The target was the bacterial transcription termination/antitermination protein NusG.

Target sequence: MSKWYAVCTLPGREEKVGLELQNRINSKSMQDVITNVFIPTEEVMEIRRGEKRIVKRNLFPGYILVKMKWSEEGRLLIKETSGTIKFAGSNNEPAPLEDDEVEKILQVVEKRREKPQSKSVFEKGERVKIIEGPFVSLEGIVGELNPEKGKLQVMISIFGRETPVELECWQVESI

Starting binder sequence: SPLDSRFFQLISRRERRKMKRFNRKMLKEYKKFAKENGLGEEAIERFKRQLAENSRRNSRSLARRFERLFQ

In silico complex, binder last:
Amino acid sequence: MSKWYAVCTLPGREEKVGLELQNRINSKSMQDVITNVFIPTEEVMEIRRGEKRIVKRNLFPGYILVKMKWSEEGRLLIKETSGTIKFAGSNNEPAPLEDDEVEKILQVVEKRREKPQSKSVFEKGERVKIIEGPFVSLEGIVGELNPEKGKLQVMISIFGRETPVELECWQVESI
Amino acid sequence: SPLDSRFFQLISRRERRKMKRFNRKMLKEYKKFAKENGLGEEAIERFKRQLAENSRRNSRSLARRFERLFQ
Repeated sequence: MSKWYAVCTLPGREEKVGLELQNRINSKSMQDVITNVFIPTEEVMEIRRGEKRIVKRNLFPGYILVKMKWSEEGRLLIKETSGTIKFAGSNNEPAPLEDDEVEKILQVVEKRREKPQSKSVFEKGERVKIIEGPFVSLEGIVGELNPEKGKLQVMISIFGRETPVELECWQVESI
Repeated sequence: SPLDSRFFQLISRRERRKMKRFNRKMLKEYKKFAKENGLGEEAIERFKRQLAENSRRNSRSLARRFERLFQ
């Protein structure tokens, strides 16, 4: 009986991992074992070089969802796919997600496509507050930007020293 | 409640493990700093409490962000 599982990936690699996983499923004729690979995304309006554009952003960075019959062959196929880290939870006995919570995730994906959100563009030198991750509640100054990958460098003070850290844009907010 | 879901529990547990690893690293770095600057056990304990407080703030922030996704 197929159930949904969450698989941890390197953040930013979810689409590439999903494609590689699908290729491996097809190559090994395992479509009956791993039936779905799903990456929850939303559409976000972004301003880049003065132009508005719609881009996809992962709702849960670092995670993809797979529907599969639990088997050692399926587990190994996923574990061996480049860019996967592990099944969320236990590597040996991951707890499957319930169908109704996955349905709610699908509803979130649908809702977000109907109302794309504006994404603020940060500028170098802008003061920001970190709202997620190990540095939450710290304030810093935006340094280098990588808008193509939705990342930015923030200079924060640790031990009285300015330390550059790489963050995702959703991990900070303007002050 | 979205926070009762298996998915949130998995994300939350993984985030807590990341915070534990980060806190261990930061405590090691701080102990070196404290030794070099003549700071004693009182400063180390204060730093541990700050790390624990930050971990709690991170957990609450994650929960709020997760809830907003389902509003």

All structures and binding effects described here were predicted by computation, and none was measured at the bench.

Mutant 1 made S12A, N54D and N58H in the starting binder, which served as the template until a mutant outranked it. S12, in helix 1, had no stable target contact. In helix 2, N54 hydrogen-bonded to the backbone of target P134, and N58 to that of target G133. The mutant ranked worse. H58 kept its bond and A12 stayed free, but D54 lost contact, as did binder M19 with target P134 and binder Q71 with target K111. Aspartate lacks asparagine's hydrogen-bond donor, a possible but unisolated cause.

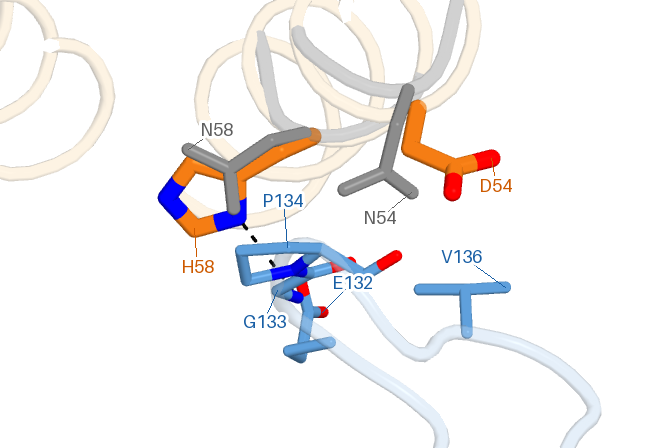
N58H and N54D near target E132, G133, P134 and V136, with old side chains gray, new ones orange and target residues blue. Here and below, any dashes link polar atoms that lie close in one sampled model; the discussion ignores those that don't recur across predictions.

Mutant 2 combined Y30H, N54E and F70R. Y30 in helix 1 had rested against target F159, N54 had bonded to target P134, and F70, at the end of helix 2, had lain on target K104, I105 and V108. Predicted affinity decreased sharply, and no reliable complex emerged. Placing a charge on that largely hydrophobic patch may have been costly, though the other changes could have contributed.

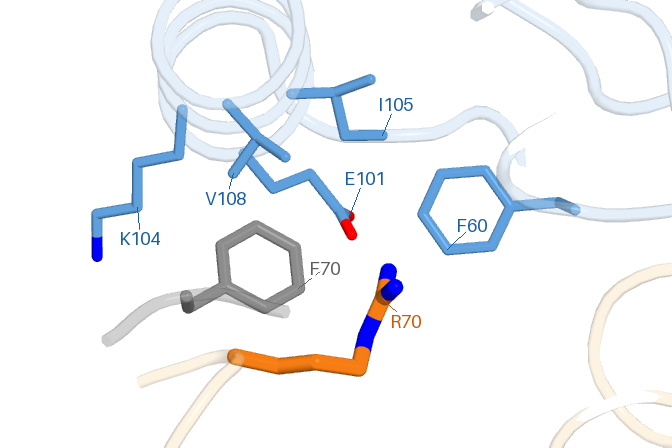
F70R, laid onto the template's pose, beside target F60, K104, I105 and V108.

Mutant 3 was L69F alone, at a helix 2 leucine that touched target F60. It ranked worse. F69 reached target L59, F60, I105 and V108 and made a backbone hydrogen bond to target R112, while binder Q71 lost its bond to target K111. The wider contact did not explain the decline; perhaps the ring fitted awkwardly.

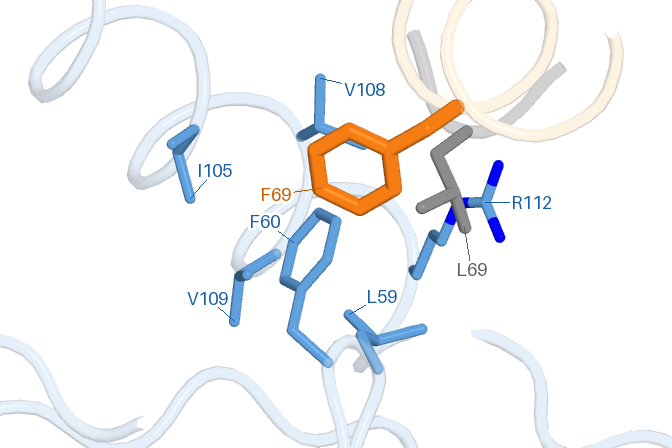
L69F among target L59, F60, I105, V108 and R112.

In mutant 4, L69W replaced the same leucine beside target F60. This change was expected to hurt badly, and the binder's placement became uncertain. Together with L69F, it suggested that the site tolerated aromatic bulk poorly.

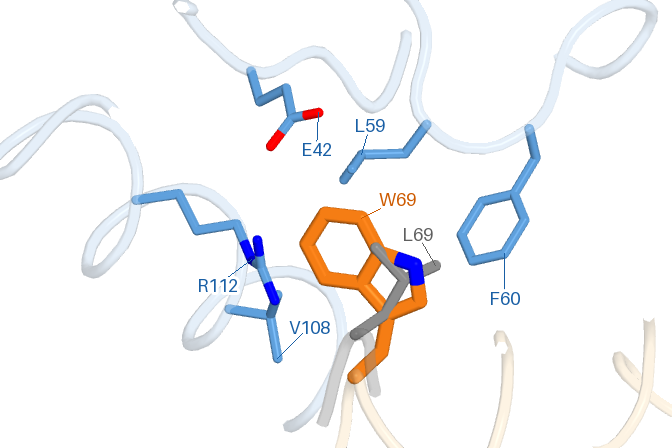
L69W near target L59, F60, V108 and R112.

Mutant 5 carried R6K and F7R at the start of helix 1. R6 had touched target A95 and L97, and F7 had sat among target A6, F60, Y63, L65, L97 and I105. Both had backbone hydrogen bonds to target E101. The mutant ranked far worse, with no dependable binding geometry. Putting arginine into a hydrophobic pocket seemed the likelier cause, although R6K was not tested separately.

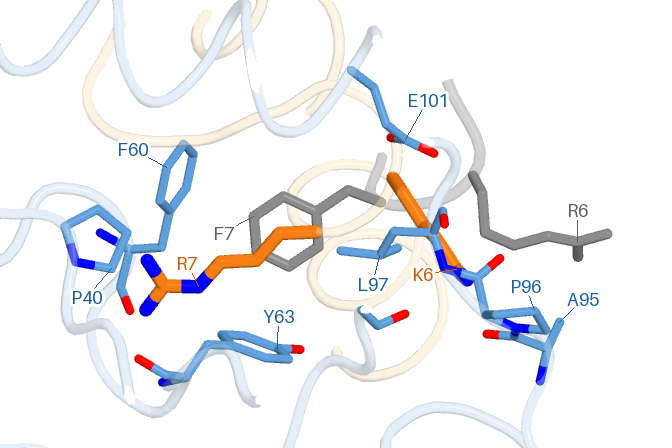
F7R and R6K, laid onto the template's pose, near target F60, Y63, A95, L97 and E101.

Mutant 6 tested M19F, where the helix 1 methionine leaned on target P134. Predicted affinity decreased. F19 touched both target G133 and P134, but binder R65 stopped packing against target E132 and binder Q71 lost target K111. The rigid ring may have shifted the binder slightly against this loop.

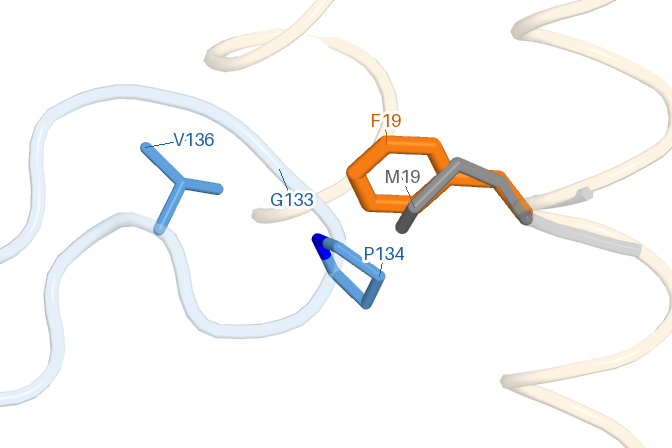
M19F beside target G133, P134 and V136.

Mutant 7, F70A, removed the ring that covered target K104, I105 and V108. The ranking fell steeply, and the complex could not be modelled with confidence. This single change implied that the target helix needed a large hydrophobic partner, which a methyl group could not supply.

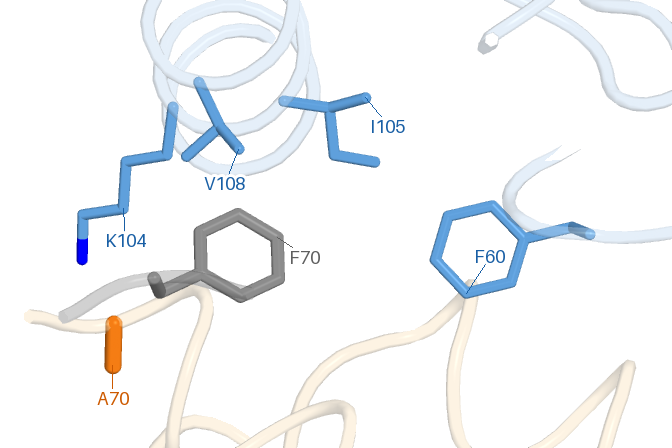
F70A facing target F60, K104, I105 and V108.

Mutant 8 introduced R68Q in helix 2, where arginine only grazed target R112. Predicted affinity was essentially unchanged. Q68 remained just as peripheral, so the charge here probably mattered little.

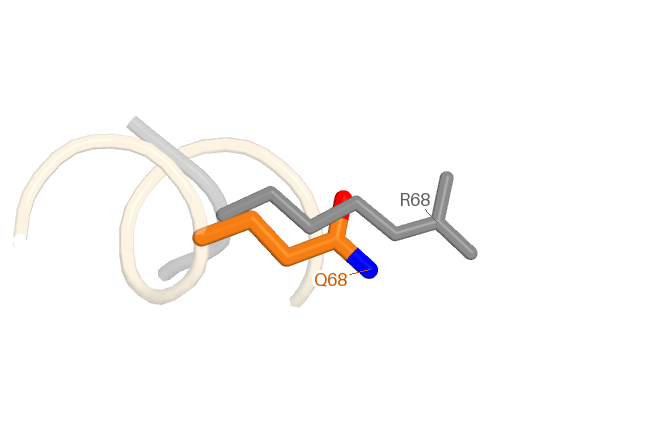
R68Q, with no target residue close enough to be drawn.

Mutant 9 paired N54M with R65M. N54 had bonded to the backbone of target P134, while R65, also in helix 2, had formed a salt bridge with target E132 and lain against target W170. The pair was expected to hurt severely and gave no trustworthy complex. Methionine could reproduce neither polar interaction, but the two losses could not be weighed separately.

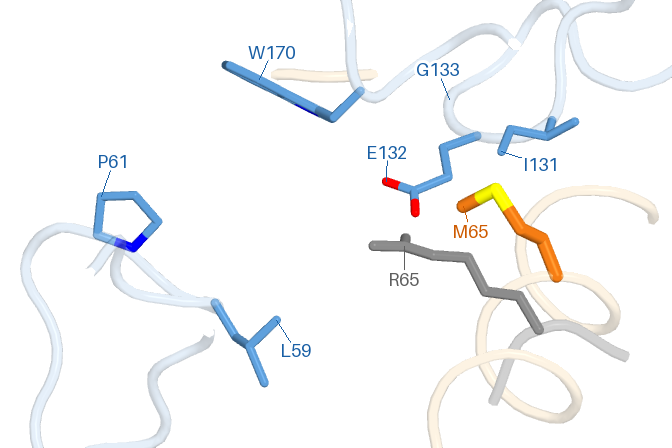
R65M near target I131, E132, G133 and W170.

Mutant 10 made L10F and Y30F in helix 1, where L10 touched target A88 and Y30 touched target F159. It ranked better and became the template. F10 spread across target A88, G89, A95 and L97 and gained a backbone hydrogen bond to target Y63, while F30 stayed on target F159. Binder R14 also bonded to the backbone of target T9 and no longer sat close to the like charge of target K86. Fuller coverage of the nonpolar surface plausibly helped, though neither change was isolated.

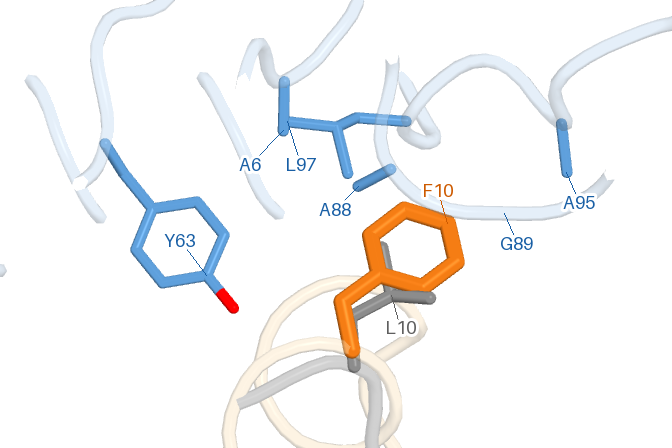
L10F against target Y63, A88, G89, A95 and L97.

Mutant 11 tried L69I at the leucine next to target F60. Predicted affinity increased, and the change was carried forward. I69 touched target L59 and F60, binder positions 68 and 69 made backbone hydrogen bonds to target R112, and binder F70 reached target F60. Some helix 1 contacts were lost, including the R14 bond to target T9. F69 had also reached target L59 and R112, so the advantage probably lay in isoleucine's compact shape.

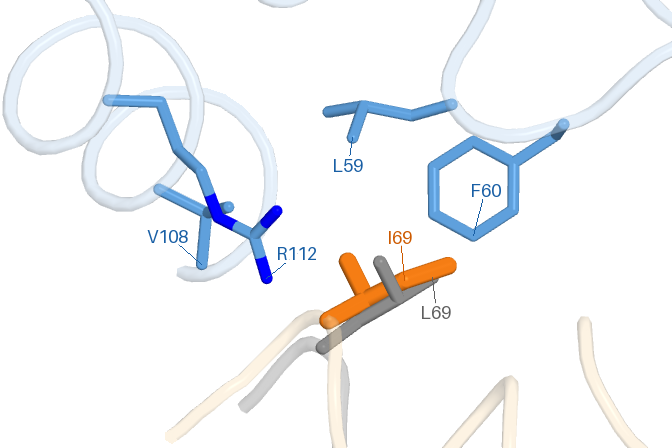
L69I beside target L59, F60, V108 and R112.

Mutant 12 combined the reversions F10L and F30Y with F33Y in helix 1. F10 had covered target A88, G89, A95 and L97, and both F30 and F33 had touched target F159. The mutant ranked about level with the template, which was retained. L10 kept only target A88, and both tyrosines stayed on target F159. Either F33Y offset a loss, or the earlier pair mattered less once I69 was present.

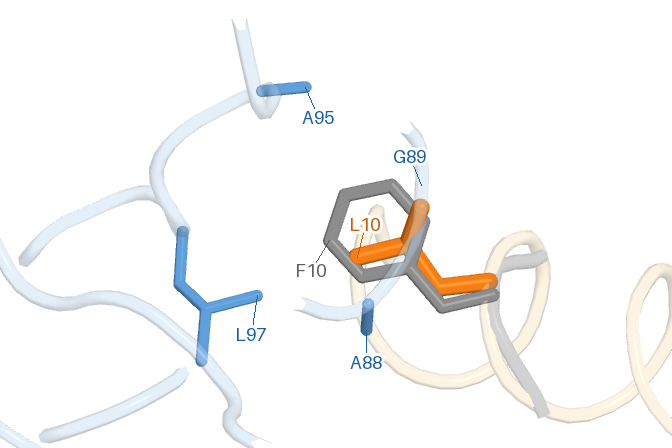
F10L near target A88, G89, A95 and L97.

Mutant 13 was P2L, at an N-terminal loop residue with no lasting target contact. It was expected neither to help nor to hurt, and was not kept. L2 just brushed target K104, probably too lightly to matter. Hydrogen bonds from binder S5 to target E101 and binder R14 to target T9 appeared without improving the ranking.

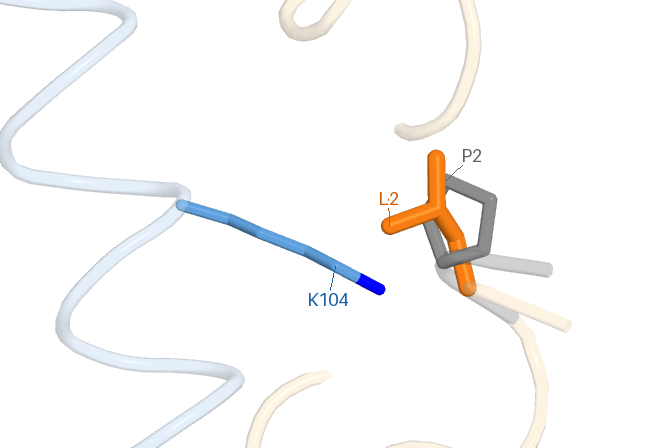
P2L beside target K104.

Mutant 14 brought together F33Y, S61A and L62V. F33 had touched target F159; in helix 2, S61 had bonded to the backbone of target I131 and L62 had scarcely reached target E132. The mutant ranked better and replaced the template. Y33 stayed on target F159, A61 and V62 both packed against target E132, and binder R14 regained its bond to target T9. Smaller side chains may have let helix 2 settle against the loop, but no single change could be credited.

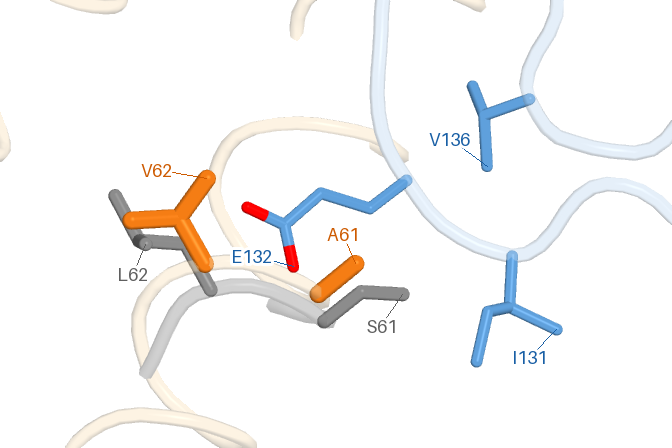
S61A and L62V near target I131, E132 and V136.

Mutant 15 joined P2L with N54R. P2 was free of the target, and N54 now rested on target V136. Predicted affinity hardly moved, so the template stood. L2 again skimmed target K104. R54 stretched along target P134, F135 and V136 and bonded to the V136 backbone, while binder F10 lost target A95. Exposed contacts like these may barely repay the cost of ordering a long side chain.

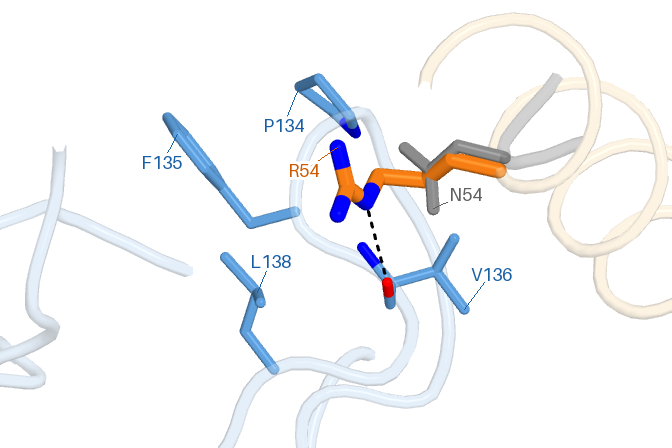
N54R along target P134, F135, V136 and L138.

Mutant 16 contained R14E and F66L. R14 in helix 1 had touched target C8 and bonded to the backbones of target T9 and G62, while F66 in helix 2 had lain on target F60. Predicted affinity decreased greatly. E14 traded those contacts for a salt bridge with target K86. L66 still touched target F60, but binder F70 no longer did. The salt bridge apparently could not make up for the lost hydrogen bonds, the smaller side chain at 66, or both.

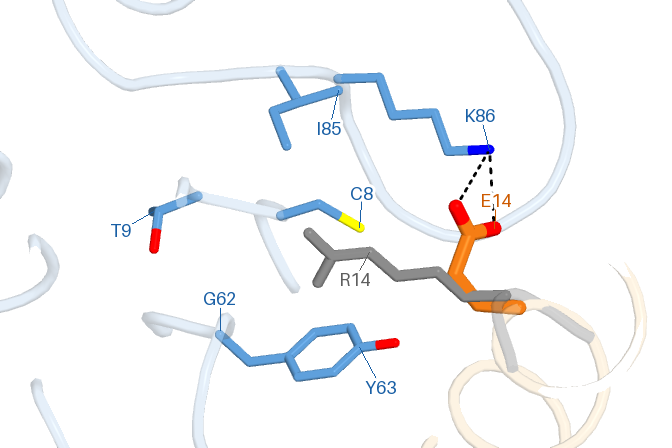
R14E near target C8, T9, G62 and K86.

Mutant 17 made R65Y and F70M. R65 had paired with target E132 and touched target W170, and F70 had covered target F60, K104, I105 and V108. It ranked far worse and yielded no convincing complex. Losing either the charge or the ring could have been responsible, consistent with the earlier mutants at these positions.

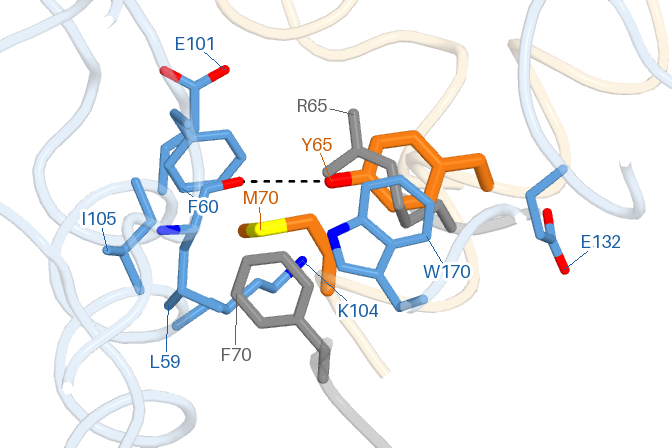
F70M and R65Y near target F60, K104, I105, E132 and W170.

Mutant 18 carried F7M, V62I and F66W. F7 had filled the pocket of target A6, F60, Y63, L97 and I105, V62 had touched target E132, and F66 had touched target F60. The set was expected to hurt. M7 stayed in the pocket but lost target I105, and I62 and W66 kept their partners. Binder R14 lost target C8, T9 and G62, despite new contacts at binder R6 and F10. A less complete pocket fit or added bulk in helix 2 may have shifted the binder.

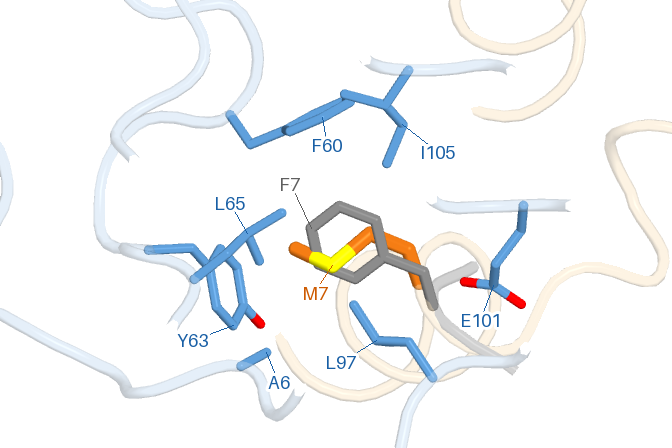
F7M among target A6, F60, Y63, L97 and I105.

The best design was mutant 14, which had accumulated L10F, Y30F, F33Y, S61A, L62V and L69I. It ranked far better than the starting binder, and its interface was predicted with confidence.

Final binder sequence: SPLDSRFFQFISRRERRKMKRFNRKMLKEFKKYAKENGLGEEAIERFKRQLAENSRRNSRAVARRFERIFQ

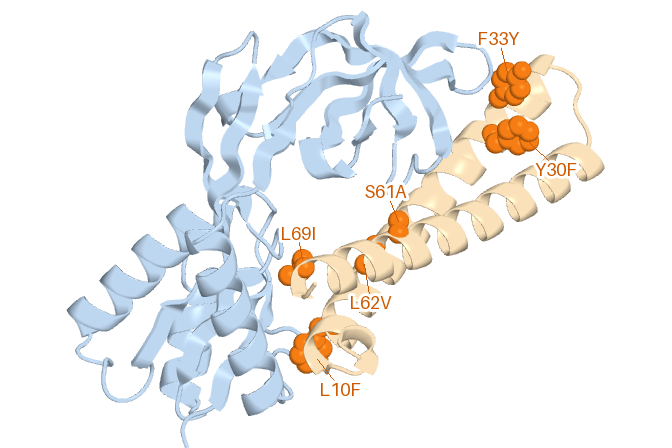
The final complex, with the target pale blue, the binder pale orange and the side chains that differ from the start as orange spheres.

The predictions favored a hydrophobic core around target F60. Binder position 7 suited phenylalanine in the pocket by target Y63 and L97, position 70 needed it over target I105 and V108, and position 69 preferred compact isoleucine. The best design also held phenylalanine at 66 and 10, though neither was tested alone.

Along the target loop from E132 to V136, the predictions favored binder M19 over phenylalanine and, less certainly, small residues at 61 and 62. Position 54 accepted asparagine or arginine. Target F159 lay against the binder's aromatic residues at 30, 33 and 47. Arginine appeared worth keeping at binder 65, for target E132, and at 14, for the backbones of target T9 and G62, although both were only changed in combination.

The changes to avoid were aromatic rings at binder 69, alanine at 70 and, probably, charges at 7 or 70 and acidic residues at 14 or 54. The substitutions tried at peripheral positions 2 and 68 made little difference, and extra contacts alone did not reliably raise predicted affinity.